# Minibinder design review: a PRD domain-containing protein

The target was a PRD domain-containing protein from Bacillaceae.

Target sequence: MFFIPFQNTITKFINSTEHLSQVQMYLPFIISQTELQLHRIIHEADIVSLSYVSHVCRLIERICNNTMIQGKPWFQAAALEIDYNGYKEIATNIFKQFFPNITLSEAEISFLVLYFHRLQTTSEGIIINS

Starting binder sequence: QLKARRRFMIMLELLKEVLERKKKKAEKEENPEEKEVILDEIEEVSFMISAFYKEEEKYEAAEEERLQ

Modelled complex:
């Protein structure tokens, strides 16, 4: 079976091995969908990309354990020029593909919105690497 | 680009305030299960803020080098 770029580091990102196989199964597809929706390459040399991948690993773990972080969004986006509703739609569409019976909590969505915003607006995205 | 950086820095300061509020909430929480949920939240915010600051430090260092 082909290894994804982050395969060897997944165990460092999760809290237990109970759901390791599910994290390994879903992570590469969620990353691929993130790249597609944001038009941004996700790679290990980029610290924000690595932080996002680490977060997604634990989010999958929380989904599997039914322990999603609950509550209202962590911040109000109105004064920060963040396309909150656009990024929320992206997050929802990506995770519904793999967890169709799960509704992401607003708190979890707010983490993903911040990561998407940072990933899409930091340093010029390179559409084609040379 | 200056406007985008200023908005981002405001966001980071708000996130630091959220982090401090959550830490104080965790200190006061007596239910171990609820405290663990808050600690998980704190960890995720901390990881995110650290990554965002490290990237910002890279830009600040590059700008300072350019001005010298």
């Amino acid at each position: 079976m082909f290894f994804i770029p982050f395969q060897n580091t997944i165990t460092k990102f999760i809290n237990s091995t109970e759901h390791l196989s599910q994290v390994q199964m879903y992570l590469p597809f969620i990353i691929s969908q993130t790249e597609l929706q944001l038009h941004r390459i996700i790679h290990e040399a980029d610290i924000v990309s690595l932080s996002y991948v680490s977060h997604v690993c634990r989010l999958i773990e929380r989904i599997c354990n039914n322990t999603m972080i609950q509550g209202k969004p962590w911040f109000q986006a109105a004064a920060l020029e963040i396309d909150y509703n656009g990024y929320k739609e992206i997050a929802t569409n990506i995770f519904k593909q793999f967890f169709p019976n799960i509704t992401l909590s607003e708190a979890e969505i707010s983490f993903l919105v911040l990561y998407f915003h940072r990933l899409q607006t930091t340093s010029e995205g390179i559409i084609i690497n040379s | 680009q200056l406007k985008a950086r200023r908005r981002f820095m405001i966001m980071l300061e708000l996130l630091k305030e959220v982090l401090e509020r959550k830490k104080k909430k965790a200190e006061k929480e007596e239910n171990p299960e609820e405290k663990e949920v808050i600690l998980d939240e704190i960890e995720e915010v901390s990881f995110m803020i650290s990554a965002f600051y490290k990237e910002e430090e890279k830009y600040e260092a590059a700008e300072e080098e350019r001005l010298q």

All structures here were modelled, and every effect on binding is a prediction rather than a measurement.

## Charged and aromatic contacts on both binder helices

The first variant introduced R7K, F47K and Y59R into the binder and gave a large predicted loss. In the starting design, R7 on helix 1 formed a salt bridge with target E81, while on helix 2, F47 lay against target R58 and Y59 hydrogen-bonded to the backbone of target S123. The variant could not be placed reliably, so the fate of these contacts was unknown. The starting design remained the baseline.

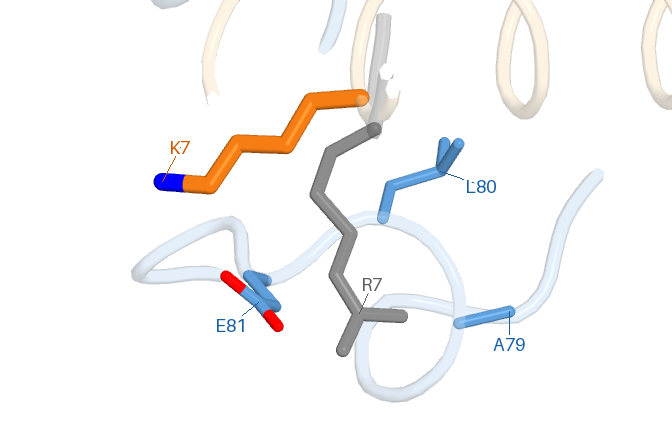
R7K is shown near target A79, L80 and E81, with the old side chain gray, the new one orange and target residues blue. These views use one predicted model apiece and draw its polar contacts as dashes; the discussion ignores those that don't recur across predictions.

M11W with E44R was strongly disfavored by the calculation. Binder M11 had rested against target L80 and L114, and E44 had formed salt bridges with target R58 and R62 and a hydrogen bond to target H55. No dependable complex emerged. An arginine facing those arginines would probably be repelled, although the bulky tryptophan may also have contributed.

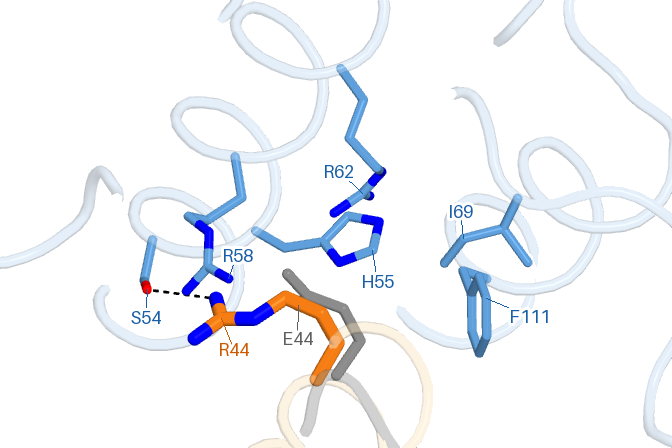
E44R is shown with target H55, R58 and R62.

V45L and E55Q together produced a large predicted gain and were carried forward. Binder L45 kept the valine's contacts with target W74 and F111. E55 had sat close to the like-charged target D46, whereas Q55 was neutral and hydrogen-bonded to target R118 instead of T122. Binder L14 also reached target F75, and binder D40 reached target I69. Relief of repulsion and fuller packing by leucine were both plausible causes.

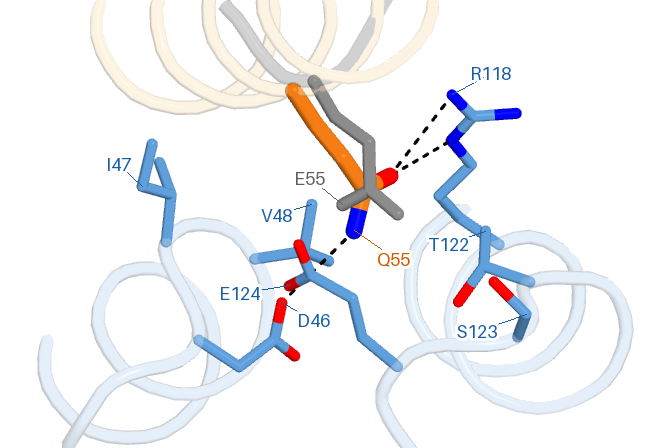
E55Q is shown among target D46, V48, R118 and T122.

Against this new baseline, V18A, F52H and Y59W were predicted to impair binding greatly. Binder A18 still met target W74. However, F52 had contacted target V48, Y115 and R118, and H52 only grazed R118, while W59 exchanged the tyrosine's contact with target E124 for a marginal one with T122. The smaller, more polar histidine may have covered its patch poorly, though it was not tested alone.

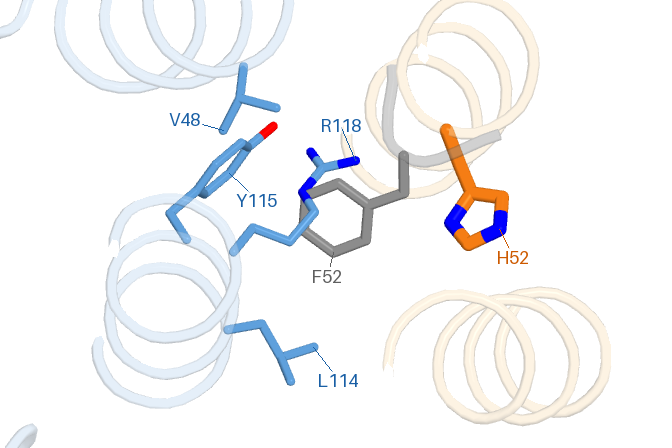
F52H is shown with target V48, L114, Y115 and R118.

With M11K, M48F and K58S, the modelled interaction became much weaker. Binder M11 had touched target L80, M48 had nestled against target F111, L114 and Y115, and K58 had only skimmed target E124. The variant's placement was too uncertain to interpret. A charge beside a leucine, or a rigid ring in space occupied by flexible methionine, could each have been costly.

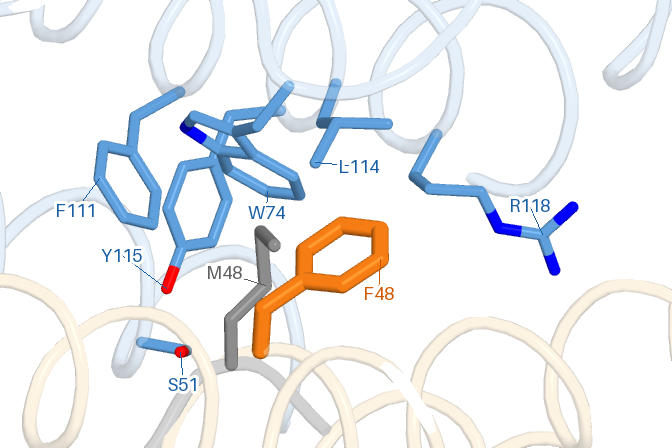
M48F is shown with target F111, L114 and Y115.

K22L, D40H and E44Q led to a large predicted loss. In the baseline, binder K22 made slight contact with target W74, D40 leaned on target I69, and E44 paired with target R58 and R62. No trustworthy binding mode was found. Glutamine can hydrogen-bond but cannot form glutamate's salt bridges, so the result, like that of the E44R variant, was consistent with a need for negative charge here.

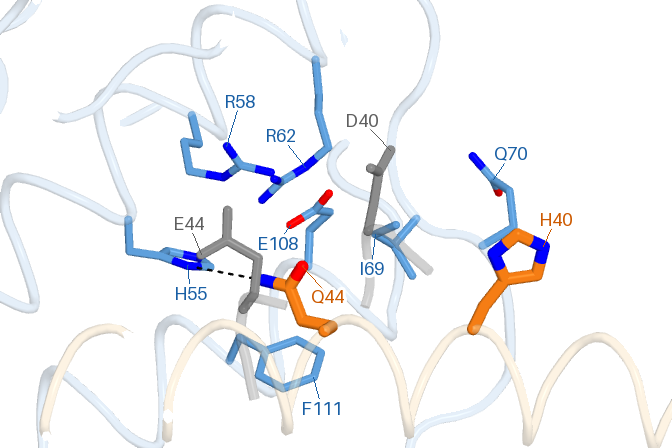
E44Q and D40H are shown near target H55, R58, R62 and I69.

## The target's I69–W74 loop and the I47 edge

The calculation strongly disfavored L15R, V37I and A51R, and the binder adopted a different pose. Binder L15 had contacted target W74 and L114, and A51 had sat lightly by target I47, V48 and S51. Neither arginine found a lasting partner, and binder position 37 moved from target I69 to W74 and F111. Long, charged side chains probably suited these largely nonpolar sites poorly.

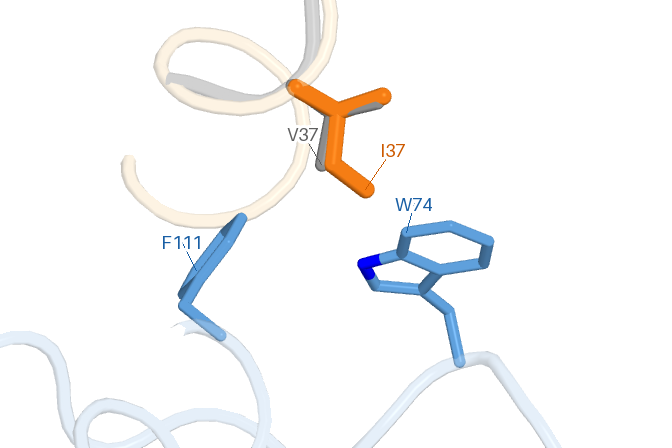
V37I is shown with target W74 and F111, with the old binder overlaid on the new pose.

K25E, V37S and E56Q were predicted to improve binding, and this variant became the baseline. Binder S37 replaced the valine's contact with target I69 by a hydrogen bond to the backbone of target Q70, a natural role for a small hydroxyl beside a loop. Q56 held target R118 through a hydrogen bond instead of a salt bridge, and binder A51 gained contact with target I47. Position 25 made no persistent contact in either form. The backbone bond may have helped, but its share was not isolated.

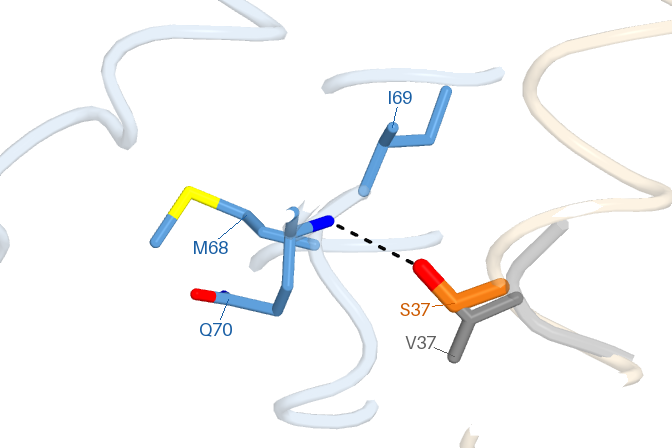
V37S is shown beside target M68, I69 and Q70.

Combining F8D and K58Y made the modelled interaction much weaker. Binder F8 had lain against target R118, which D8 scarcely reached despite its complementary charge. Y58 picked up target I47, but binder A51 lost that same residue, F52 lost target V48, and L15 lost target L114. The new aromatic contact apparently did not compensate for the packing given up.

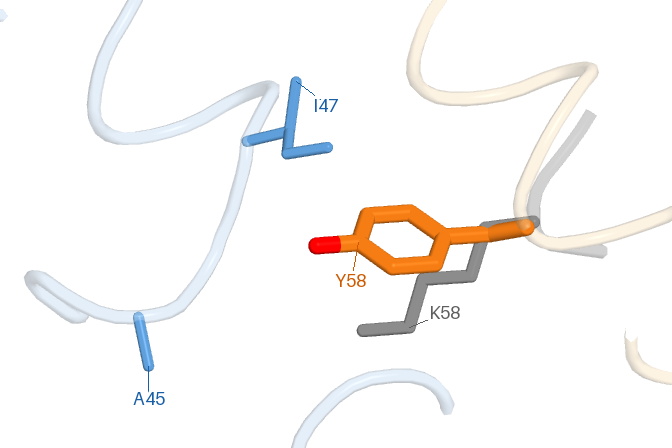
K58Y is shown with target A45 and I47.

E41G, M48I and Y59I brought a predicted gain and joined the baseline. Binder I48 preserved the methionine's contacts with target F111, L114 and Y115. G41 gave up a hydrogen bond to target W74 and most of its contact with target I69 and F111, while neighboring binder I42 gained W74. I59 only brushed target T122, where the tyrosine had packed, and nearby R118 and E124. These changes, mostly losses of contact, did not explain the improvement.

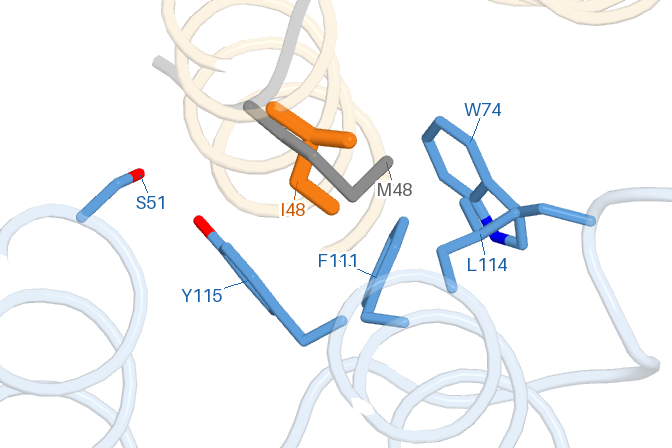
M48I is shown against target F111, L114 and Y115.

L15P, D40S and A51L were predicted to impair binding severely. P15 lost the leucine's contact with target L114, S40 stayed against target I69, and L51 extended from target V48 to I47 and S51 as well. The pose shifted, separating binder R7, F8 and M11 from target E81, R118 and L80, respectively. Proline lacks the backbone hydrogen that a helix needs and may have distorted helix 1, although the added bulk at 51 was also suspect.

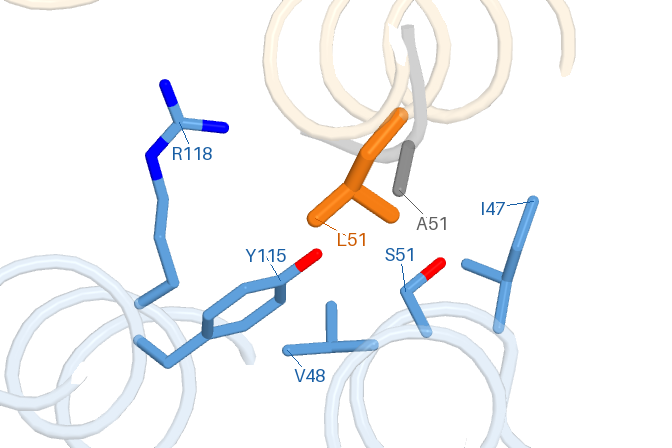
A51L is shown with target I47, V48, S51 and Y115.

## The hydrophobic face and its rim

The pair M11F and F52M was disfavored by the calculation. Binder F11 kept target L80 and added L114. F52 had spanned target V48, L114, Y115 and R118, but M52 retained only R118. As with histidine earlier, the narrower reach suggested that a broad, nonpolar ring fitted this site better than its replacement.

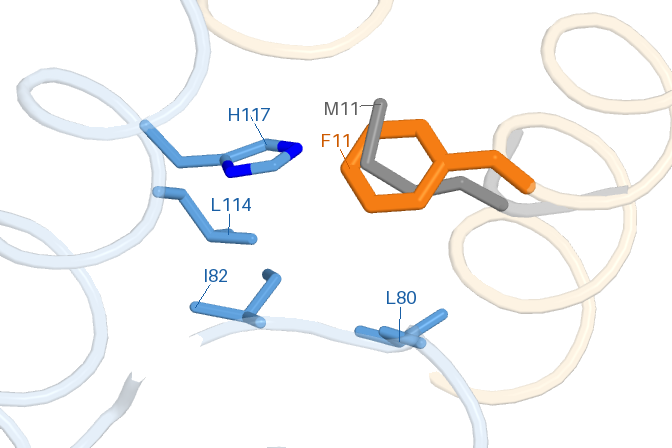
M11F is shown near target L80, I82, L114 and H117.

I42T, K58L and I59S left predicted binding about the same and were not adopted. Binder T42, branched like isoleucine, maintained contact with target W74. Position 58 lost a faint contact with target A45, and position 59 remained marginal, now near target I126. This end of helix 2 seemed to contribute little in the baseline.

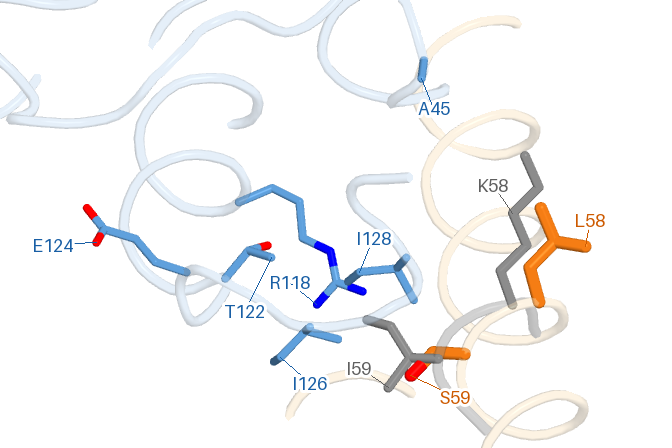
I59S and K58L are shown with target A45, T122, E124 and I126.

A large predicted loss followed I38V and A51L. Binder position 38 hardly engaged target W74 with either side chain. L51 contacted target I47 and S51 in place of the alanine's partner V48, while binder F52 lost target Y115, K54 lost target I47, and I42 lost target W74. Extra bulk at 51 may have pushed its neighbors off the surface, a reading consistent with the earlier leucine and arginine variants.

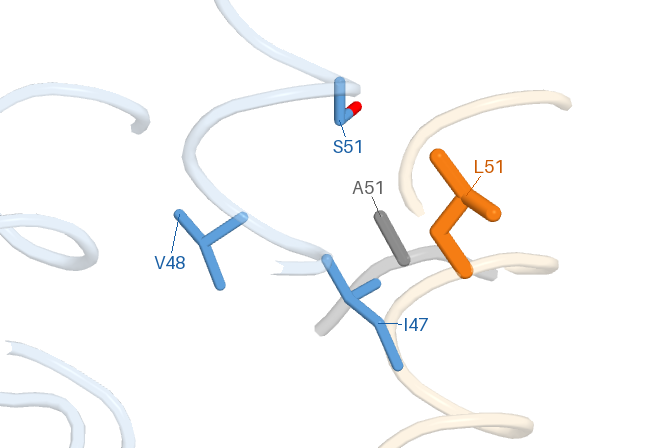
A51L is shown beside target I47, V48 and S51.

With K22R and Q55E, the modelled interaction was essentially unchanged, and the baseline stood. Binder R22 lay against target W74 as the lysine had. E55 again put a negative charge near target D46, but it also formed a salt bridge with target R118 and a hydrogen bond to T122. These effects may have cancelled, which cautioned against crediting the earlier large gain to E55Q alone.

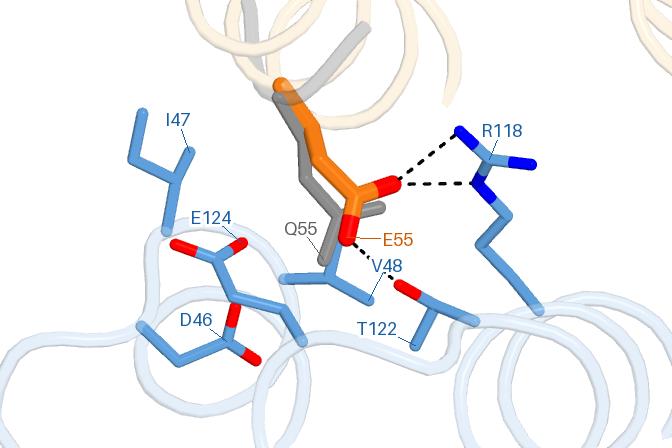
Q55E is shown among target D46, V48, R118 and T122.

M11K, K22W and G41V were predicted to impair binding. Binder K11 stayed against target L80 and hydrogen-bonded to its backbone, W22 kept target W74, and V41 settled against target W74 and F111. Elsewhere, binder S37 lost its bond to target Q70, I42 left target W74, and E44 lost its packing with target R62. Filling the space at 41 may have displaced nearby residues, although the charge at 11 could also have carried a cost.

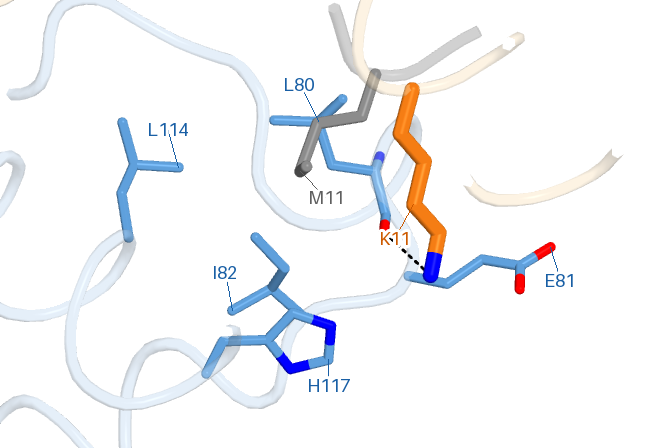
M11K is shown with target L80, E81 and L114.

## The middle of helix 2 against target F111, L114 and Y115

Introducing E44L, I48L and F52L weakened the modelled interaction greatly. Binder L44 touched target H55, I69 and F111 but could not keep the glutamate's hydrogen bond or salt bridges. L48 lost target F111, and L52 reached only target R118. A new salt bridge from binder E43 to target R58 apparently could not offset these losses.

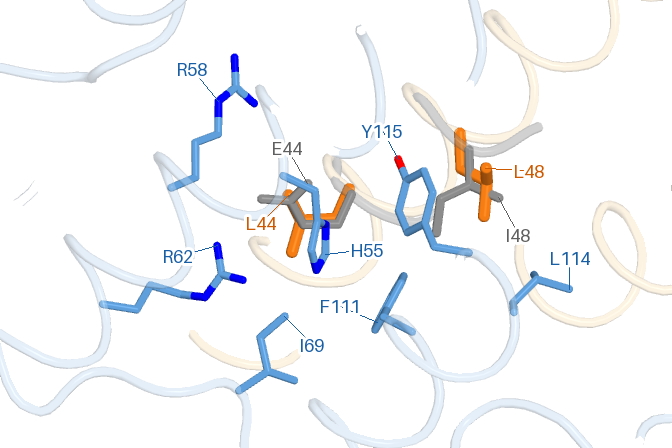
E44L and I48L are shown with target H55, R58, R62, F111 and Y115.

I42Y with I48L was neither favored nor disfavored, so the baseline was kept. Binder Y42 made looser contact with target W74 than isoleucine had. L48 again held target L114 and Y115 without F111, which binder L45 now covered. Leucine thus appeared acceptable at 48, pointing to positions 44 and 52 as the likelier sources of the preceding loss.

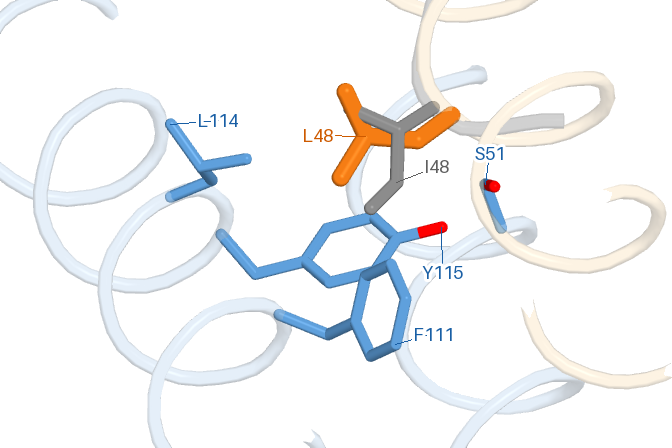
I48L is shown with target S51, F111, L114 and Y115.

G41A, I48K and F52Q resulted in a large predicted loss. Binder G41 had made only glancing contacts, whereas I48 and F52 had together covered target V48, F111, L114, Y115 and R118. The calculation found no reliable arrangement for this variant. Placing a charge and a polar amide on that mostly hydrophobic surface was the likeliest cause.

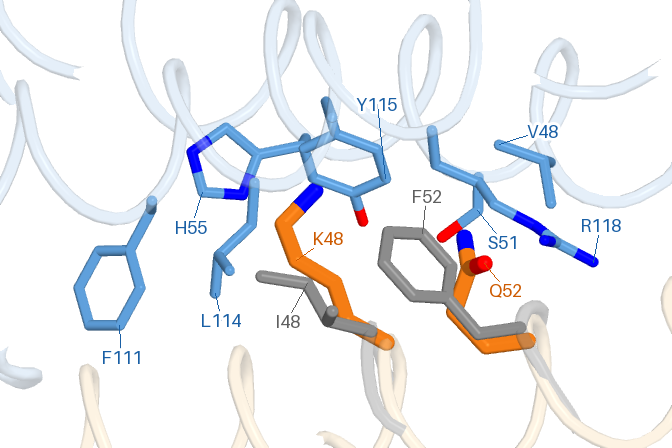
I48K and F52Q are shown near target V48, F111, L114, Y115 and R118, with the variant overlaid on the earlier design's pose.

## The whole interface

The best design was the baseline established by E41G, M48I and Y59I, which also carried K25E, V37S, V45L, E55Q and E56Q. It showed a large predicted gain over the start, and its interface was modelled with confidence.

Final binder sequence: QLKARRRFMIMLELLKEVLERKKKEAEKEENPEEKESILDGIEELSFIISAFYKQQEKIEAAEEERLQ

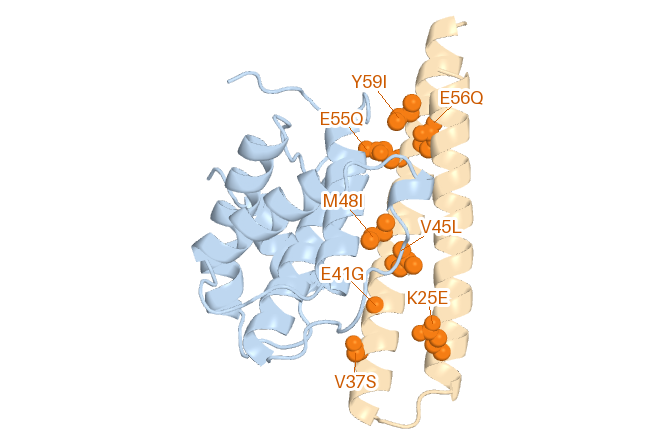
The final complex is shown with the target pale blue, the binder pale orange and side chains that differ from the start as orange spheres.

Because every variant combined mutations, the preferences of single positions remained inferences. At the center, the predictions favored hydrophobic side chains: isoleucine at binder position 48 against target F111, L114 and Y115, with leucine tolerated, and phenylalanine at 52 spanning target V48, L114, Y115 and R118. Alongside these, they favored glutamate at 44, facing target H55, R58 and R62, and a small alanine at 51. Every variant that replaced E44, A51 or F52 was disfavored.

Around that center, the favored design covered target W74 with binder V18, K22, I42 and L45. Helix 1 also set the nonpolar M11 and L14 against target L80, L15 against target L114 and F8 against target R118, while R7 paired with target E81. Neutral polar groups suited the edges, with binder S37 bonding to the target Q70 backbone and binder Q55 and Q56 to target R118, although glutamate also appeared acceptable at 55. Binder positions 42, 58 and 59 seemed to leave some freedom.

The predictions argued against removing the negative charge at binder position 44, enlarging 51, giving up phenylalanine at 8 or 52, placing charges at 11, 15 or 48, or putting proline into helix 1. They favored keeping the hydrophobic center and its neighboring salt bridges intact over adding local contacts at their expense.